# Design review: an antibody Fv against an EfeO-type cupredoxin-like protein

The target is an EfeO-type cupredoxin-like domain-containing protein from Rheinheimera.

Target sequence: MSLALPVLAEPALFELQIKDHLFHPSVLYVPAGEKIKLQVLNQDPSPEEFESFSLNREKVILGNGKATLFIGPLQPGRYHFFGEYNPDSAQGVLIALPEAQWQQRRADNAN

Starting Fv, numbered sequentially along each chain: VH: QVQLVQSGAEVKKPGASVKVSCKAFGYTFNKHYIHWVRQAPGQGLEWVGWIIPANGIANYAQKFQGRVTMTRDTSISTAYMELSRLRSDDTAVYYCARRQKLMRPLLIWGQGTMVTVSS VL: DIQMTQSPSSVSASVGDRVTIACRASESISGAVNWYQQRPGKAPQLLIYANSNLQSGVPSRFSGSGSGTDFTLTINSLQPEDFATYYCQQAFTSQFTFGGGTKLEIK

The two are predicted to dock like this:
Amino acid sequence: MSLALPVLAEPALFELQIKDHLFHPSVLYVPAGEKIKLQVLNQDPSPEEFESFSLNREKVILGNGKATLFIGPLQPGRYHFFGEYNPDSAQGVLIALPEAQWQQRRADNAN
Amino acid sequence: QVQLVQSGAEVKKPGASVKVSCKAFGYTFNKHYIHWVRQAPGQGLEWVGWIIPANGIANYAQKFQGRVTMTRDTSISTAYMELSRLRSDDTAVYYCARRQKLMRPLLIWGQGTMVTVSS
Amino acid sequence: DIQMTQSPSSVSASVGDRVTIACRASESISGAVNWYQQRPGKAPQLLIYANSNLQSGVPSRFSGSGSGTDFTLTINSLQPEDFATYYCQQAFTSQFTFGGGTKLEIK
């Protein structure tokens, strides 16, 4: 490559799984202030729909399929989401952390 | 022009069932939820449930669980609500409404179907 | 289920008045409230979605505000066509619920 590109790399990738009509993890930590990529992997044979008013997102994930969502940049805060097809069980929250808290969390988990 | 057109008024006896239809025009039927909302004479709006036309999955208000069934026929862009074991307090106007994808409001409403349950 | 408590149940007002209608959710709903107008014999019509967003074609005298559990619809300078019943509705969960309604009558 003859060009030095600024790395406007793909947004940081986060993964969310659906199994037994539950989201895993049910609490997902992400950095505030930047766009993120969320892949939702449905391990159930039945379909589900990721639904969140506060994230302004809805996306159907076919049984045994996956879907991709682009989210943010978010303000720091808590963003509830649920499975519209199984709302009693499929619940979760996305927590957008300020940069300092995000970096601290990453440092703690690396140990 | 986006529009929902409902079937005509029904008169039923207690214990019977009623099936109301809601035909969609001017949009891709499978891309939006259809909700059902009823209103007894002189009363407020009461949510009955929704159906997803693309796959037929439905969700019902607890009050109607076991008596209501929502279905659709995608080949004719039509949603249905069937209410069984009718009682006089089921007398109401029944509306279908299309949910917008973003922010979840009910923007497009049918004209309503009067269902009268009398002995 | 999230209860939506709407007040007042009715209000009398004159053309040109300012009216505020309140709606309280039984738990925080993150601004997922919609407001509808219903004229007698007609289907409901969307006025405000997601707390404060004015639906296309709705006059600017209508506004919505609030946060957490407490939300309001305000009508500035009432017009004759505004005498109707108003409903709030939460869209936060899979189970939608409506407030009991507020009938706005001419004084």

All structures and effects described here are predictions from a structural model, and none has been verified by measurement.

## 1. VL Phe92Ile

In the starting design, which is the first reference, VL Phe92 in CDR-L3 rests against target His80. Isoleucine here is predicted to reduce affinity for the target. The mutant cannot be placed reliably, so its contacts are unknown, but a flat ring may suit the histidine better than a branched chain does. Phenylalanine stays.

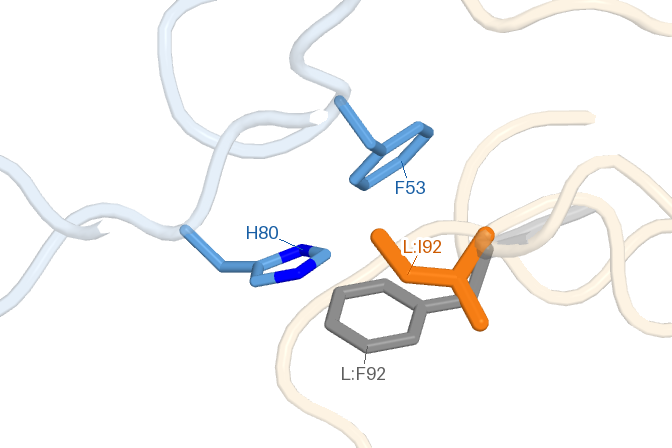
VL Phe92Ile overlaid on the reference pose, with the old side chain gray, the new one orange, and target Phe53 and His80 blue. Only one of the repeated predictions is pictured each time, with dashes for its possible hydrogen bonds; the text follows the consensus of the predictions, so the two can differ.

## 2. VH Arg104His

VH Arg104 in CDR-H3 lies against target Glu51 and forms salt bridges with it and target Glu84. In predicted binding against the histidine mutant, the advantage goes to the reference. No dependable binding geometry emerges. Histidine is shorter and mostly uncharged, so it probably cannot bridge the two carboxylates.

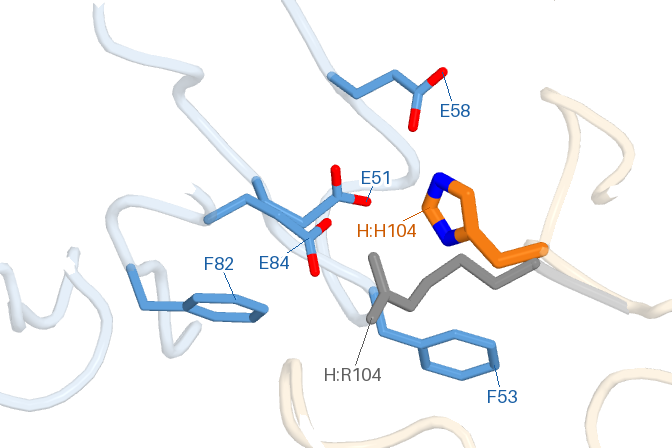
VH Arg104His overlaid on the reference pose, with target Glu51, Phe53, Glu58, Phe82 and Glu84.

## 3. VH Asn55Leu

VH Asn55 in CDR-H2 hydrogen-bonds to target Tyr85. The leucine mutant is predicted to bind far better and becomes the reference. Leucine packs against the tyrosine, while VH Leu102 gains a backbone hydrogen bond to target Glu58. Covering the aromatic ring is probably worth more than a polar bond for which water competes.

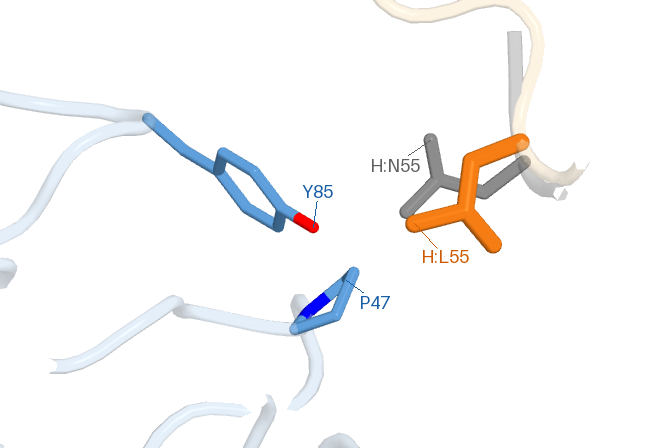
VH Asn55Leu with target Pro47 and Tyr85.

## 4. VH Arg104Lys

This substitution keeps the charge of the arginine that bridges target Glu51 and Glu84. Carrying lysine, the Fv is expected to be a far weaker binder than the reference, so arginine stays. The mutant's placement is uncertain. Together with the histidine result, this suggests that the site needs arginine's reach and broad guanidinium group as well as its charge.

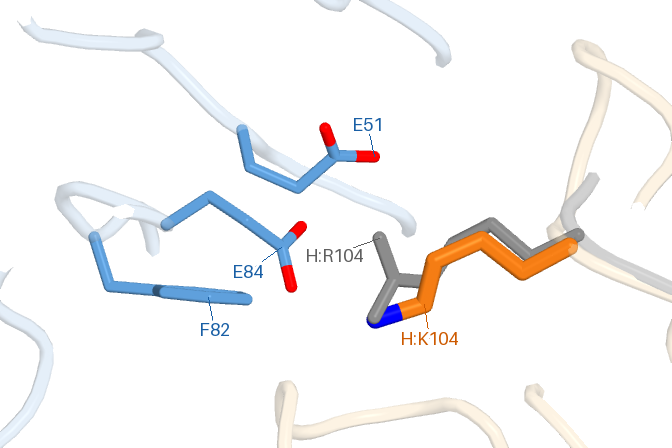
VH Arg104Lys overlaid on the reference pose, with target Glu51, Phe82 and Glu84.

## 5. VL Ser30Tyr

VL Ser30 in CDR-L1 only grazes target Phe53 and Ser54. Compared with the reference, tyrosine is predicted to lower affinity and is dropped. It brushes the same residues and target Arg78 without settling against any, so it may add bulk with no useful burial.

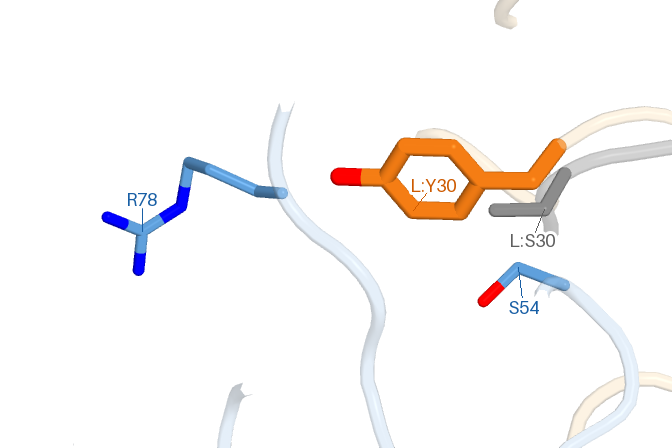
VL Ser30Tyr with target Ser54 and Arg78.

## 6. VL Ser94Lys

VL Ser94 in CDR-L3 hydrogen-bonds to target Glu84 and sits against target Phe82 and Pro87. Modelled binding favors the reference over the lysine mutant by a wide margin. The new contacts cannot be assigned with confidence. Despite the nearby acid, lysine is probably too long for a space that suits a small hydrogen-bond donor.

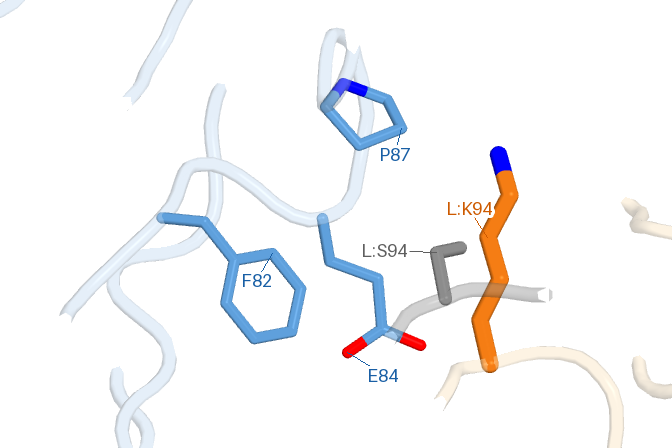
VL Ser94Lys with target Phe82, Glu84 and Pro87.

## 7. VL Ser30Ala

This substitution removes the hydroxyl from the serine that skims target Phe53 and Ser54. The mutant is computed to bind about as well, and the reference is unchanged. Alanine makes the same faint contacts, suggesting that the hydroxyl contributes little.

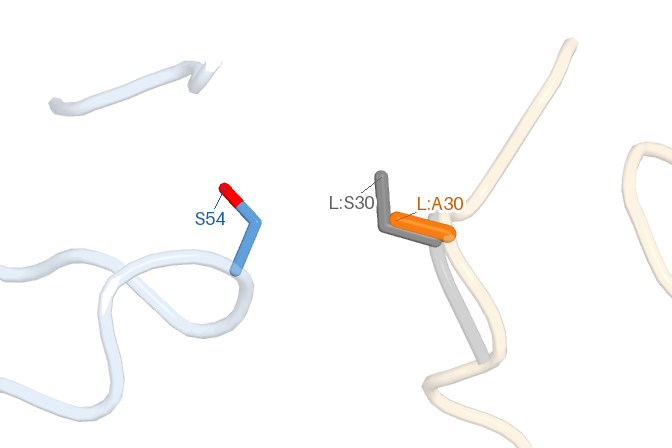
VL Ser30Ala with target Ser54.

## 8. VL Gln95Arg

VL Gln95 in CDR-L3 has no consistent contact with the target. With arginine, the Fv is predicted to be a stronger binder and becomes the reference. Arginine forms a salt bridge with target Asp88, probably through its extra length and positive charge. Packing also appears elsewhere: VH Tyr33 on target Glu49, VH Trp50 on target Tyr85, and VH Leu55 on target Pro47.

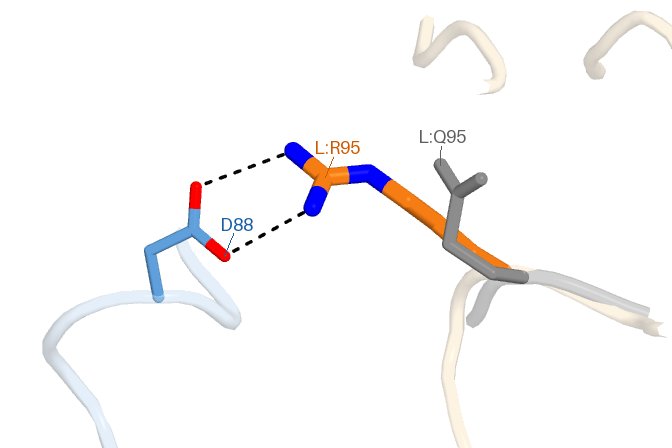
VL Gln95Arg with target Asp88.

## 9. VH Leu102Tyr

VH Leu102 in CDR-H3 lies against target Arg57 and Glu58, with a backbone hydrogen bond to the latter. Tyrosine is predicted to reduce affinity relative to the reference, so leucine stays. The ring meets target Asn56 instead, while VH Tyr33 and Leu55 lose their packing on target Glu49 and Pro47, respectively. The larger side chain may shift how the Fv sits.

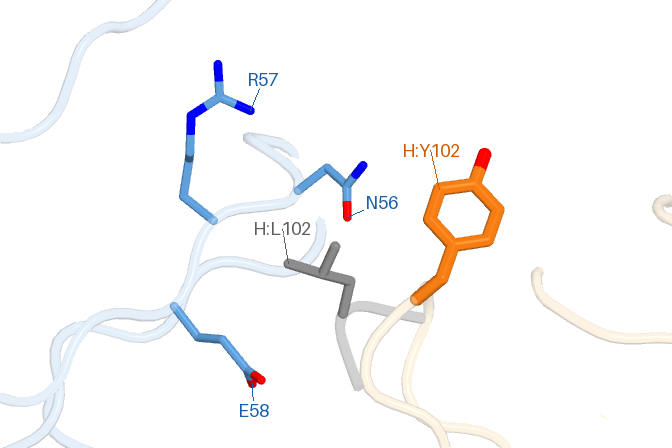
VH Leu102Tyr with target Asn56, Arg57 and Glu58.

## 10. VL Arg95Thr

VL Arg95 pairs with target Asp88. Against the threonine mutant, the reference holds the advantage in computed binding. Threonine finds no lasting partner, and VH Trp50 loses its packing on target Tyr85. Like glutamine, it is neutral and shorter than arginine, which supports the salt bridge as this position's contribution.

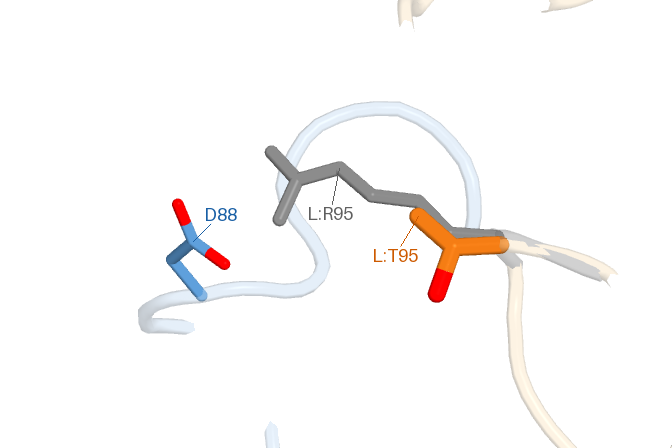
VL Arg95Thr with target Asp88.

## 11. VH Trp50Lys

VH Trp50 in CDR-H2 packs against target Glu84 and Tyr85 and hydrogen-bonds to the glutamate. The lysine mutant binds about as well in the model and is not carried forward. Lysine lies against target Glu84 and forms a salt bridge with it. Elsewhere, VH Asn59 meets target Pro87 and VH Arg99 pairs with target Glu58, but VL Ser94 loses its bond to the backbone of target Glu84. The gains and losses plausibly cancel.

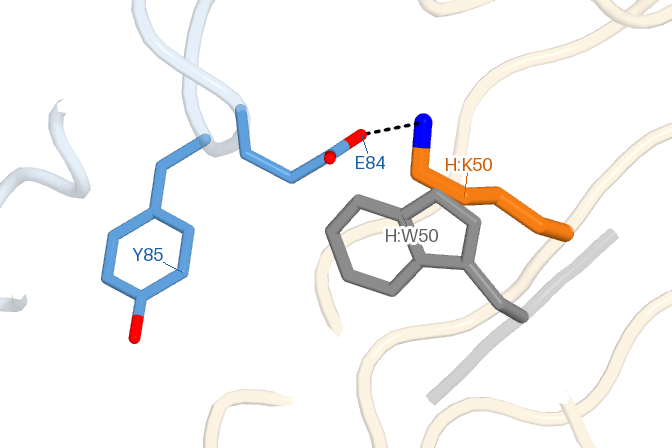
VH Trp50Lys with target Glu84 and Tyr85.

## 12. VL Ala32Gly

VL Ala32 in CDR-L1 presses against target Phe53. Carrying glycine, the Fv is expected to be a weaker binder than the reference, so alanine stays. Glycine hardly reaches the ring, suggesting that the methyl group supplies useful hydrophobic contact.

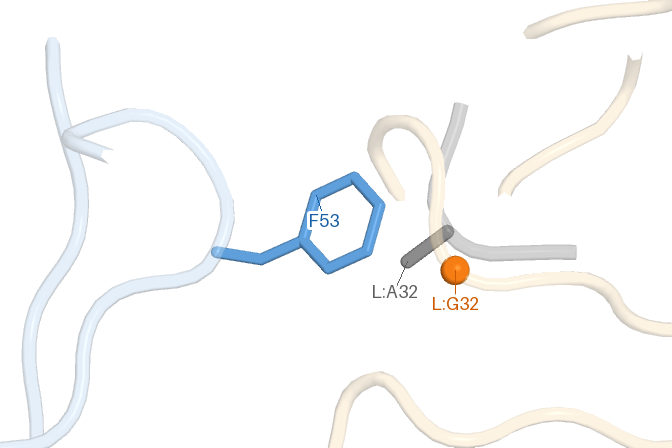
VL Ala32Gly with target Phe53.

## 13. VH Ile52Thr

VH Ile52 in CDR-H2 rests on target Tyr85. Threonine is predicted to enhance affinity, and this mutant becomes the reference. It packs against the same tyrosine, so the contacts do not explain the gain. A smaller, more polar side chain may simply fit more easily.

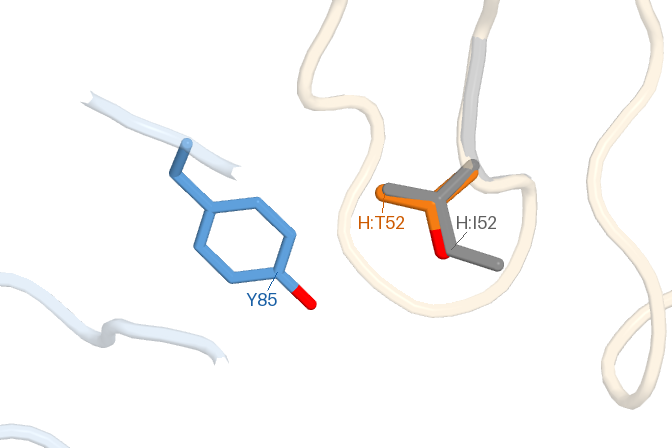
VH Ile52Thr with target Tyr85.

## 14. VL Ala32Leu

This substitution enlarges the alanine that meets target Phe53. In predicted binding, the reference has a large advantage and is kept. Leucine still contacts the ring, so no lost contact accounts for the drop. Crowding is plausible: with glycine also disfavored, the space seems sized for a methyl group.

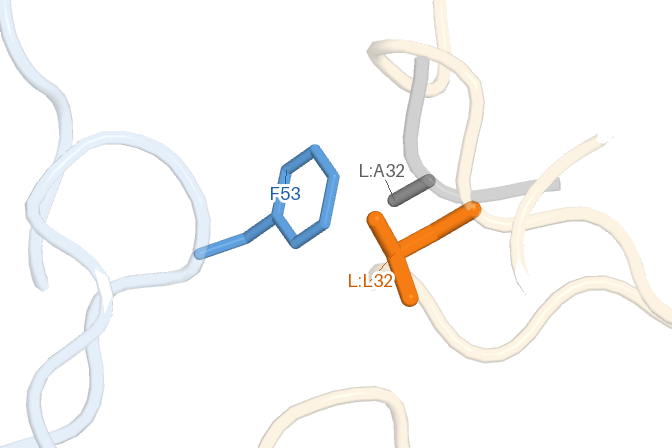
VL Ala32Leu with target Phe53.

## 15. VH Lys101Ala

VH Lys101 in CDR-H3 makes only glancing contact with target Glu58. The alanine mutant is predicted to bind about as well, and the reference stands. Alanine is similarly peripheral, suggesting that the lysine's charge adds little without a salt bridge.

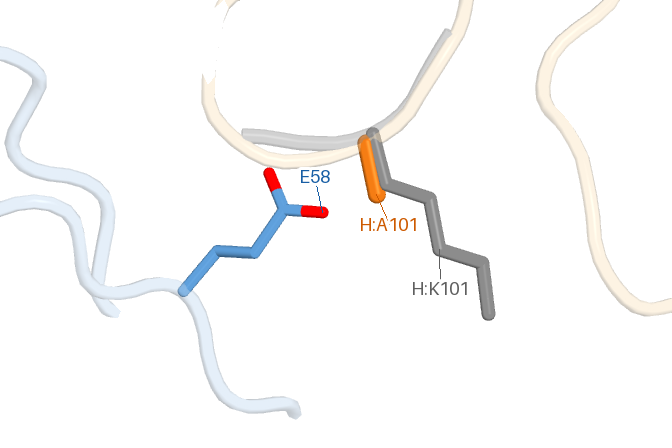
VH Lys101Ala with target Glu58.

## The resulting design

The best design carries VH Ile52Thr/Asn55Leu and VL Gln95Arg. It is predicted to bind far better than the starting Fv, and its interface is modelled with confidence.

Final sequence: VH: QVQLVQSGAEVKKPGASVKVSCKAFGYTFNKHYIHWVRQAPGQGLEWVGWITPALGIANYAQKFQGRVTMTRDTSISTAYMELSRLRSDDTAVYYCARRQKLMRPLLIWGQGTMVTVSS VL: DIQMTQSPSSVSASVGDRVTIACRASESISGAVNWYQQRPGKAPQLLIYANSNLQSGVPSRFSGSGSGTDFTLTINSLQPEDFATYYCQQAFTSRFTFGGGTKLEIK

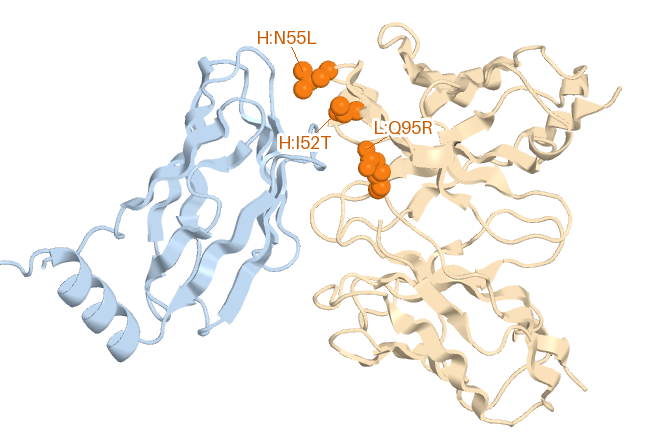
The final complex, with the target pale blue, the Fv pale orange, and VH Ile52Thr/Asn55Leu and VL Gln95Arg as orange spheres.

## What the target wants from a binder

The predictions favor well-placed partners for the target's acidic residues: VH Arg104 for target Glu51 and Glu84, VL Arg95 for target Asp88, and the small VL Ser94 for target Glu84. VH Leu102 supplies packing and a backbone bond at target Glu58. VH Tyr33 and Arg99 engage target Glu49 and Glu84, respectively, though neither is tested by substitution.

The target's rings appear to want closely fitted packing. Around target Tyr85, the predictions favor VH Leu55 and Thr52, alongside the untested VH Ile57. They also favor VL Ala32 against target Phe53 and the aromatic VL Phe92 against target His80.

There is predicted latitude for lysine at VH 50 and for alanine at VH 101 or VL 30. The predictions argue against extra bulk at VL 30, VL 32, VL 94 and VH 102, glycine at VL 32, and shorter neutral residues at VL 95. They also argue against replacing VH Arg104, even with lysine.